The target is inosine-5'-monophosphate dehydrogenase.

Target sequence: MAVKSFQGARAKKTGTKTPQLLVRDIMCQNLILFHPEQSIHEVMQKFVKYRISGGPVVNNAGKLVGVISEADCMKEISDSRYFNMPILDKSVQNFMTDGVDTIDASKSLFEAASLFSNSTRRRYPVMEKGRLVGQLSRKDVVLAALNLKSNTWRS

Starting binder: MSIEDMTLDQRQEWILALVLKMWDQIPAYGKLWTNGPDDPSDLEVKAEGARQLARLRAARAAQ

Predicted complex (target, then binder):
């Protein structure tokens, strides 16, 4: 009784587990950074120069200590005019937002997707060994998902 | 079924469904930098994601 073929068909459901992409593989590494000792004037100049509305604040050790936004600056300017206070010399440390949620660079694409599904945040600072190494947005996660198959069989 | 056991189509659908659902619910503009406005390239990626999610859902429903 030898009617069986030896050709091992590729079993269906390939069964091959694709290596998981990590946050460090998909994140944006081109960051515009701010420092706690910078003046509000210097921050506003950076916003104009780079056409950005905010960014992470890091200390000299490269640790994330907060985030600063155009809204933070506008609130501070408004409060200072109400109280007739000099604004341009105030440092980022005094009006930045601290305690910002982050994501670790070792998290998987699926963990990042889950994080965004449970959050109102559009982006997160990415941390590795206590240092800021990038940022991750929901665009980055969607792009990574779109590219899961785009290169698997294209010649 | 764990994520490690998913096919590429299943992974793509799962990620797109989770992220795009929340994307549609979040206001377009927030004051905190981590919730600042989308730029045009973000919106282009969102639109392509939505198109592919619809395709994946239609294909699965036809099975």
């Amino acid at each position: 009784m030898a009617v069986k073929s030896f050709q091992g068909a590729r079993a269906k459901k390939t069964g091959t587990k694709t290596p998981q992409l990590l946050v460090r593989d998909i994140m944006c590494q081109n960051l515009i950074l701010f420092h706690p000792e910078q003046s509000i004037h210097e921050v506003m100049q950076k916003f104009v120069k780079y056409r950005i509305s905010g960014g992470p604040v890091v200390n000299n050790a490269g640790k994330l200590v907060g985030v600063i936004s155009e809204a933070d600056c506008m609130k501070e300017i408004s409060d200072s005019r109400y109280f007739n206070m000099p604004i341009l010399d105030k440092s980022v440390q005094n009006f930045m937002t601290d305690g910002v949620d982050t994501i670790d660079a070792s998290k998987s694409l699926f963990e990042a997707a889950s994080l965004f599904s449970n959050s109102t945040r559009r982006r997160y600072p990415v941390m590795e060994k206590g240092r800021l190494v990038g940022q991750l947005s929901r665009k980055d996660v969607v792009l990574a998902a779109l590219n899961l198959k785009s290169n698997t069989w294209r010649s | 079924m764990s994520i490690e056991d998913m096919t590429l189509d299943q992974r793509q659908e799962w990620i797109l469904a989770l992220v795009l659902k929340m994307w549609d619910q979040i206001p377009a503009y927030g004051k905190l930098w981590t919730n600042g406005p989308d730029d045009p390239s973000d919106l282009e990626v969102k639109a392509e994601g939505a198109r592919q999610l619809a395709r994946l859902r239609a294909a699965r429903a036809a099975q």

Every structure here is computed, and each binding outcome is inferred from those models rather than measured.

## Variant 1: positions 11 and 23

Q: What does R11H+W23Q do to the starting binder, our first parent sequence?

A: Predicted affinity falls sharply. In the parent, R11 in the first helix rests against target F110, while loop residue W23 covers target R138, K139 and V142. Both replacements are smaller and probably bury less surface. The variant has no reliable placement, so its contacts are unknown.

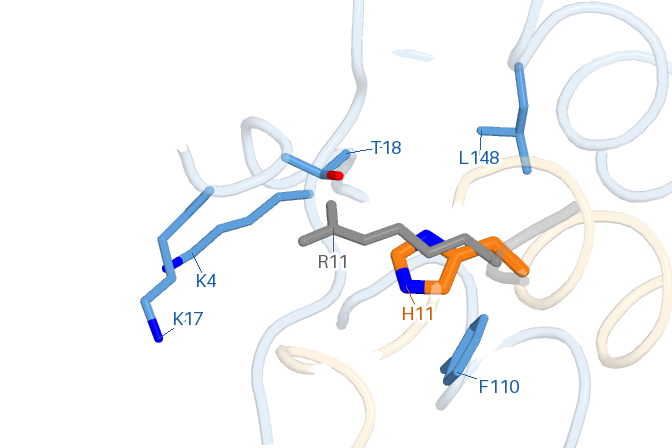
R11H near target F110, with the old side chain in gray, the new one in orange and target residues in blue. These views use one predicted model apiece and draw its polar contacts as dashes; the discussion ignores those that don't recur across predictions.

## Variant 2: positions 26 and 33

Q: How does the loop take I26E+W33Y?

A: The pair is expected to reduce affinity. E26 gains salt bridges to target R122 and R138, but the binder shifts. W33 reaches target G54, G55, P56, V67, R123 and Q135, whereas Y33 keeps only R123. Losing the broad indole ring plausibly outweighs the new charge pairs.

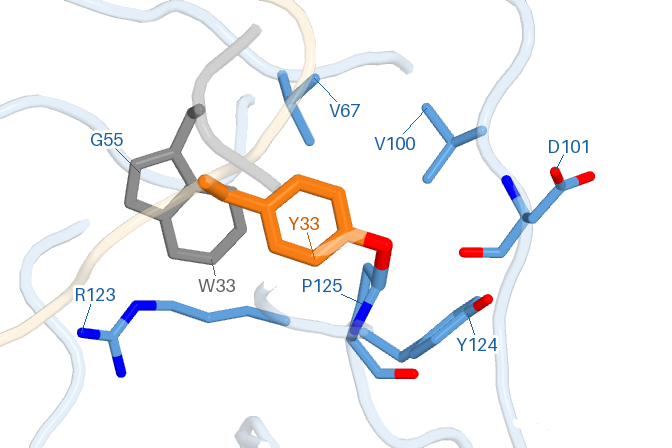
W33Y with target G55, V67, R123 and P125.

## Variant 3: positions 12 and 38

Q: What happens with Q12E+D38E?

A: Predicted affinity drops steeply, and the binding mode becomes uncertain. Q12, in the first helix, hydrogen-bonds to the backbone of target A145, and glutamate lacks its amide donor. Loop residue D38 pairs with target R138, a geometry that a longer side chain might upset.

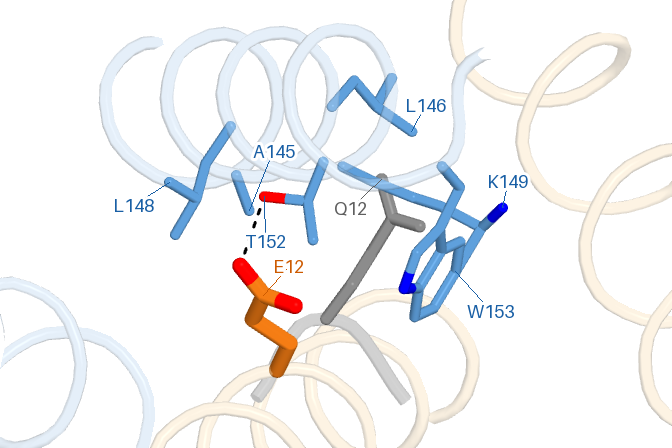
Q12E beside target A145, L146 and K149.

## Variant 4: positions 34 and 49

Q: What comes of two alanines, T34A+G49A?

A: They are expected to reduce affinity greatly, and no dependable complex emerges. In the parent's loop, T34 makes backbone hydrogen bonds with target R122 and R123. G49, in the second helix, grazes target V142 and L146, where even a methyl group may be crowded.

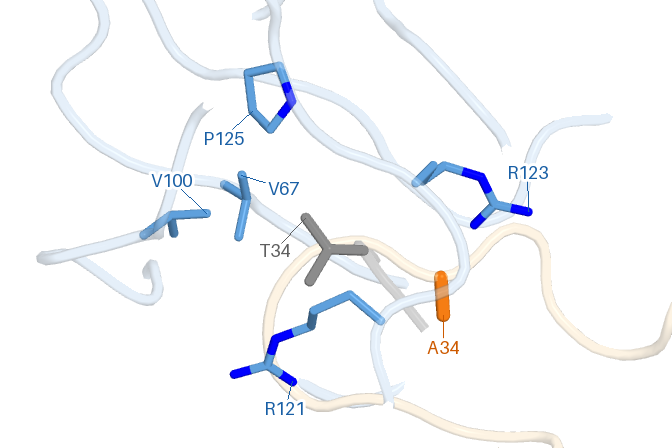
T34A laid onto the parent's pose, near target R121 and R123.

## Variant 5: positions 23 and 45

Q: Where does W23H+V45W lead?

A: To a large fall in predicted affinity, with the binder's position unresolved. Histidine offers less surface than W23 to target R138, K139 and V142. V45, in the second helix, sits against target K139, V142 and L143, where tryptophan may be too bulky.

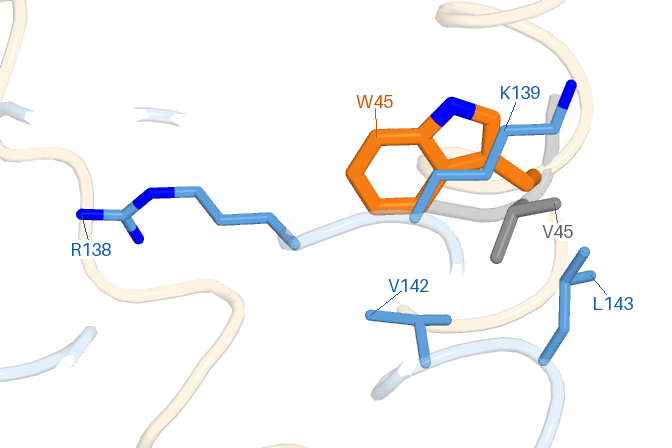
V45W among target R138, K139, V142 and L143.

## Variant 6: positions 23 and 26

Q: How about the conservative pair W23F+I26L?

A: Predicted affinity plunges, and the model finds no convincing fit. Leucine reshapes the side chain lying against target T120 and R122, while phenylalanine shrinks the ring against target R138. All three replacements of W23 fare badly, suggesting that tryptophan matters, though each comes with a second mutation.

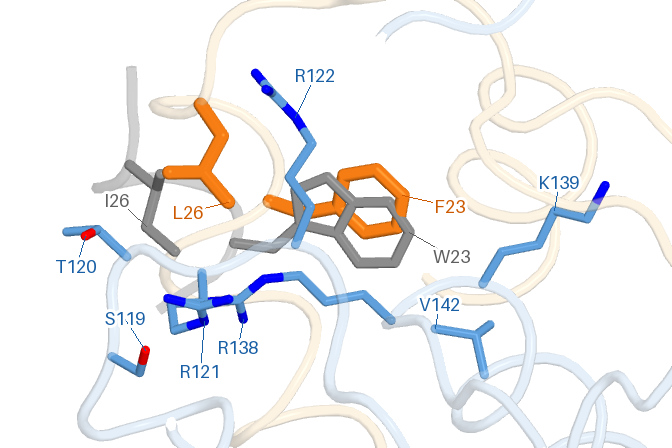
W23F+I26L with target T120, R122, R138 and V142.

## Variant 7: positions 28 and 49

Q: What is the effect of A28R+G49L?

A: It is expected to reduce affinity severely, leaving no trustworthy placement. The backbone of loop residue A28 bonds to target R122, which could repel an incoming arginine. Leucine at 49, like alanine earlier, may lack room beside target V142 and L146.

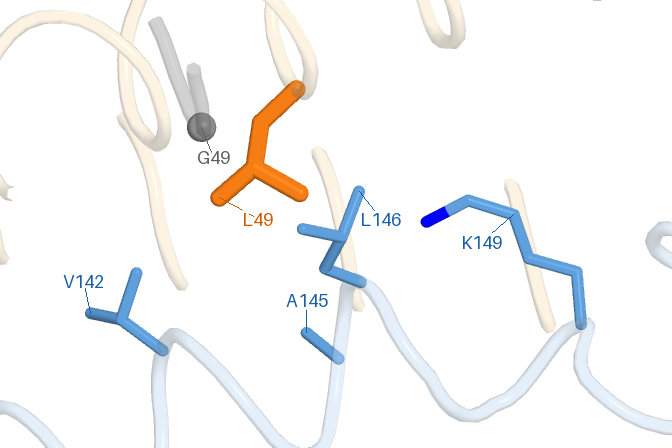
G49L near target V142, A145 and L146.

## Variant 8: positions 15 and 48

Q: How does I15W+E48W, one tryptophan per helix, fare?

A: Predicted affinity is far lower, and the complex is poorly defined. I15 nestles among target L109, F110, A113 and A145, a hydrophobic patch that tryptophan probably overfills. Replacing E48, which leans on target L146, adds further bulk.

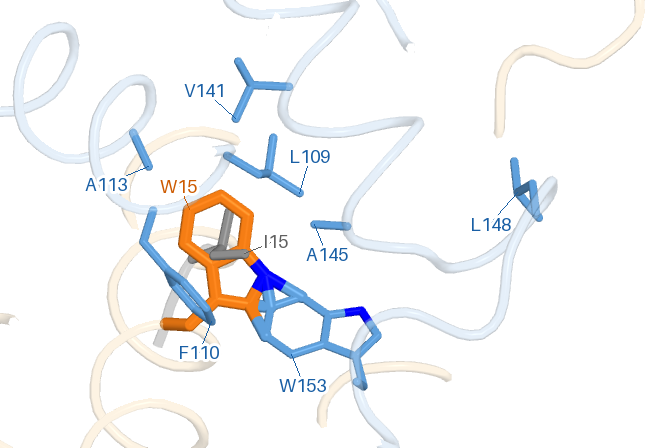
I15W among target L109, F110, A113 and A145.

## Variant 9: positions 3 and 55

Q: What follows from I3M+R55L?

A: Predicted affinity is essentially unchanged, and the parent stays. Near the N-terminus, M3 touches target F110 as I3 does. In the second helix, L55 removes a positive charge near target K149 but makes no lasting contact, so that repulsion seems minor.

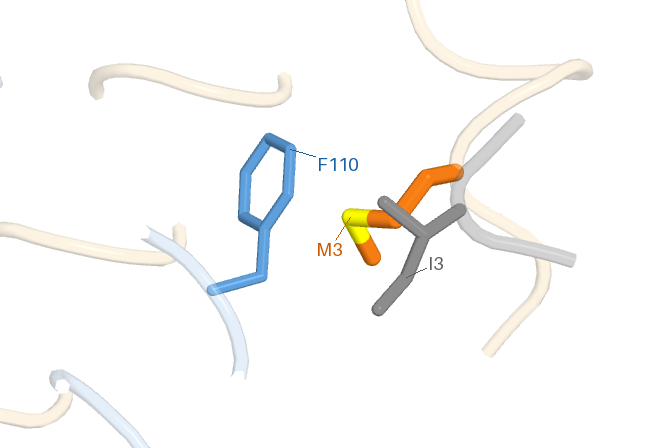
I3M beside target F110.

## Variant 10: positions 16 and 45

Q: What does L16E+V45A do?

A: It is expected to reduce affinity heavily, and the binder has no settled position. L16, in the first helix, meets target V142, A145 and L146, a nonpolar surface ill-suited to a carboxylate. Alanine at 45 probably also thins the packing around target V142 and L143.

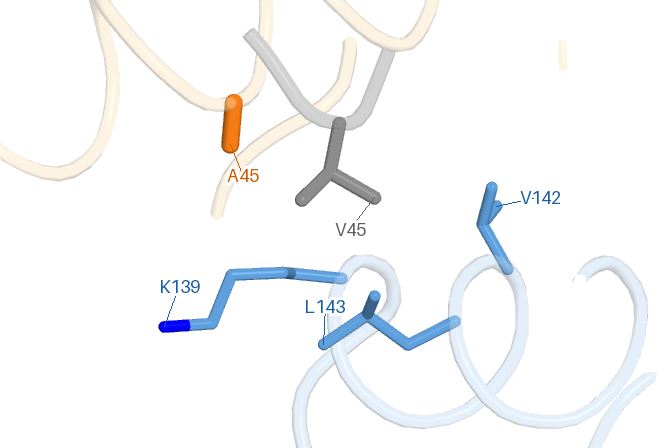
V45A laid onto the parent's pose, beside target K139, V142 and L143.

## Variant 11: positions 18 and 34

Q: What happens with L18R+T34D?

A: Predicted affinity rises sharply, and this becomes the parent sequence. In the first helix, R18 keeps leucine's contact with target S117. D34 trades threonine's backbone hydrogen bonds for salt bridges to target R122 and R123, and binder S41 gains a hydrogen bond to target K139. An acid suits this basic patch, but the two mutations' shares cannot be separated.

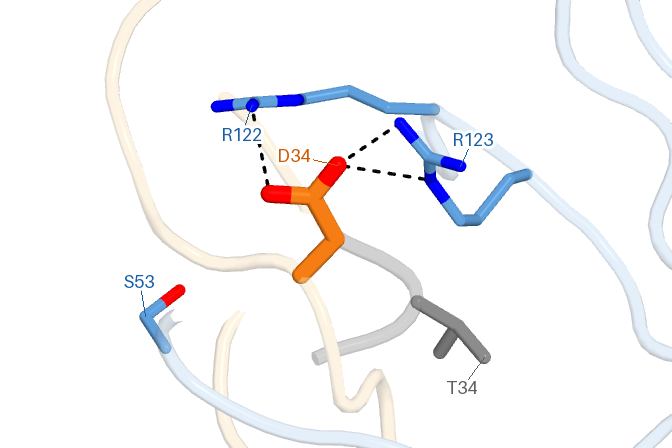
T34D with target S53, R122 and R123, the old binder laid onto the new pose.

## Variant 12: positions 3 and 37

Q: How does the new parent respond to I3N+P37F?

A: Predicted affinity holds about level, so neither mutation is kept. N3 still touches target F110, suggesting a tolerant position. Where P37 only brushes target R122, F37 bonds to it through the backbone, while small gains and losses elsewhere appear to cancel.

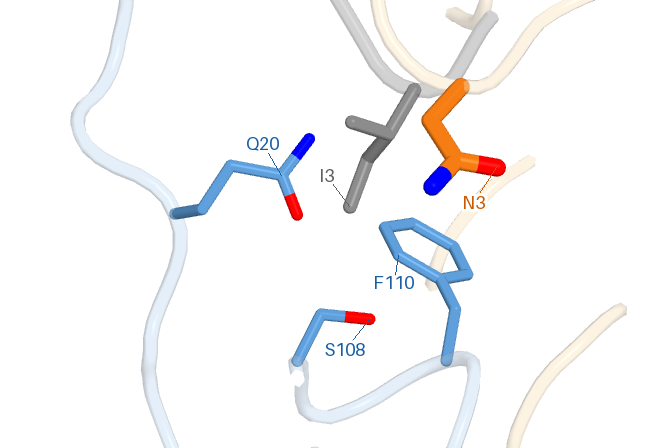
I3N near target S108 and F110.

## Variant 13: positions 34 and 45

Q: What about D34S+V45I?

A: Little change in affinity is expected, and the parent stays. I45 keeps valine's contacts with target K139, V142 and L143. S34 gives up both salt bridges, so either they are not essential or isoleucine compensates. That cautions against crediting D34 alone for the earlier gain.

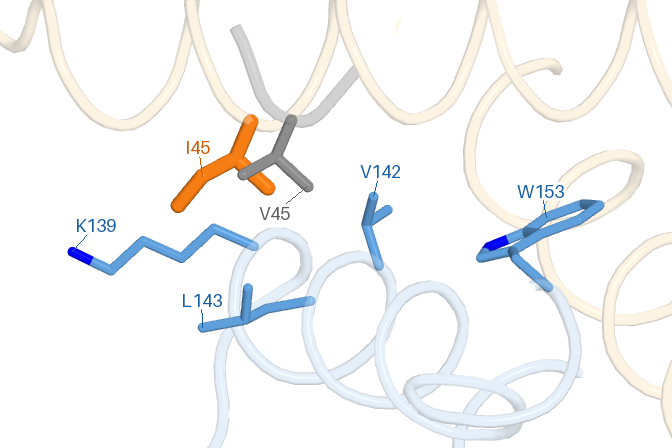
V45I against target K139, V142 and L143.

## Variant 14: positions 3 and 18

Q: What results from I3V+R18Y?

A: Predicted affinity falls. V3 and Y18 still touch target F110 and S117 respectively, and although binder L32 loses target R121, the contacts explain little. Since position 3 tolerates other changes, losing R18 is the likelier cause.

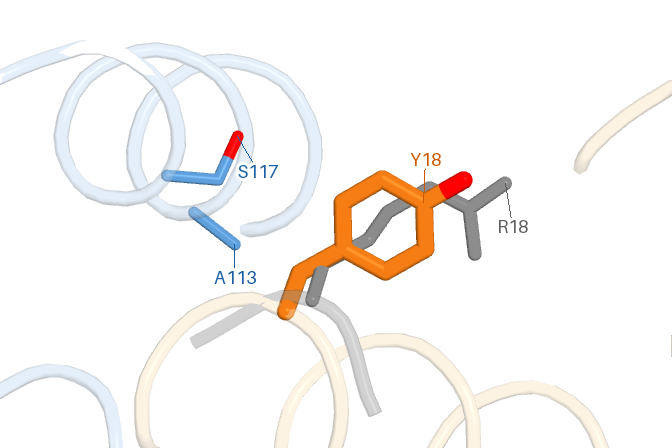
R18Y beside target A113 and S117.

## Variant 15: positions 19 and 48

Q: How does V19I+E48D turn out?

A: It is expected to reduce affinity. In the first helix, I19 gains target F116 but loses R138. The shorter D48 loses target W153 and scarcely reaches L146, and binder Q12 drops its hydrogen bond to that leucine's backbone. Looser contact around target L146 may be the cost.

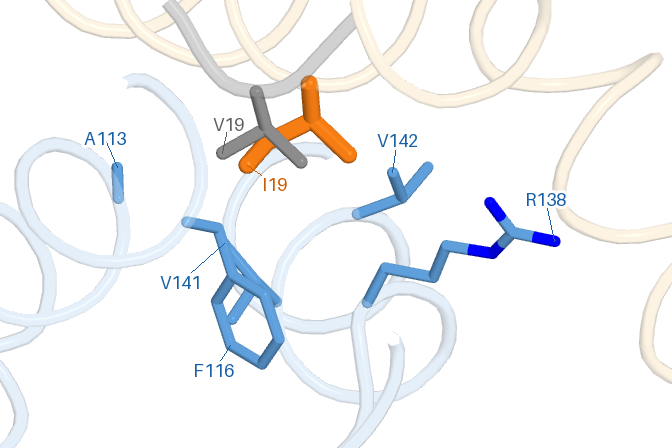
V19I among target A113, F116, R138, V141 and V142.

## Variant 16: positions 22 and 32

Q: What does M22R+L32D do in the loop?

A: The pair is expected to enhance affinity, and both mutations are kept. M22 rests against target S117 and T120, whereas R22 hydrogen-bonds to the S117 backbone. D32 retains leucine's contact with target R121 and adds a salt bridge and a hydrogen bond to R122. Both polar side chains find partners, so either could contribute.

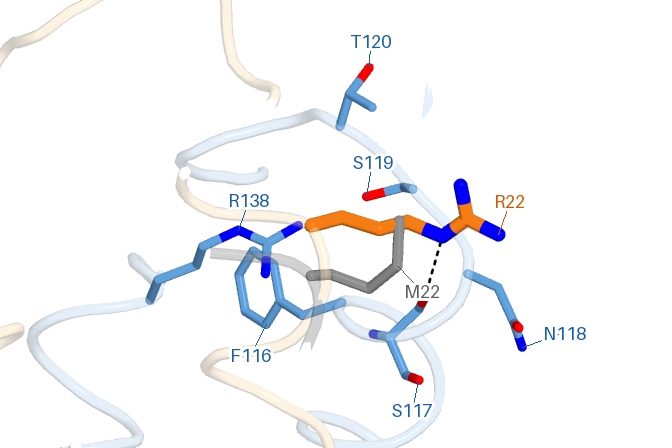
M22R near target S117, T120 and R138.

## The final design

The best design carries L18R+M22R+L32D+T34D. Its predicted affinity is far above the start's, and its interface is modelled with confidence.

Final binder: MSIEDMTLDQRQEWILARVLKRWDQIPAYGKDWDNGPDDPSDLEVKAEGARQLARLRAARAAQ

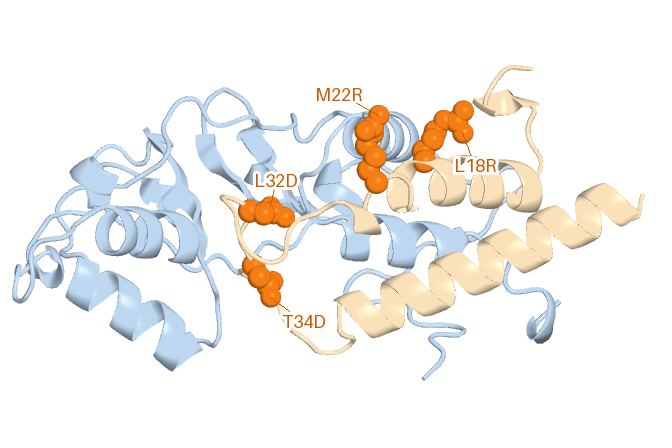
The final complex, with the target in pale blue, the binder in pale orange and the mutated side chains as orange spheres.

## What this target wants

The predictions favor medium-sized hydrophobic side chains on the binder's helices: I15 against target L109, F110, A113 and A145, L16 and V19 around target V142, and valine or isoleucine at 45. Q12 supplies a hydrogen bond, E48 reaches target L146, and position 49 seems best left as glycine.

In the loop, they favor tryptophan at 23, against target R138, and at 33, across the target's strands. Acids at 32 and 34 complement target R122 and R123, though serine at 34 is tolerated alongside I45. Arginines at 18 and 22 suit the area around target S117, while position 3 is flexible.

The changes to avoid appear to be extra bulk at 15 or 49, much larger or smaller residues at 45, acids at 12 or 16, and smaller replacements for either loop tryptophan. Because every variant pairs two mutations, these preferences remain inferences.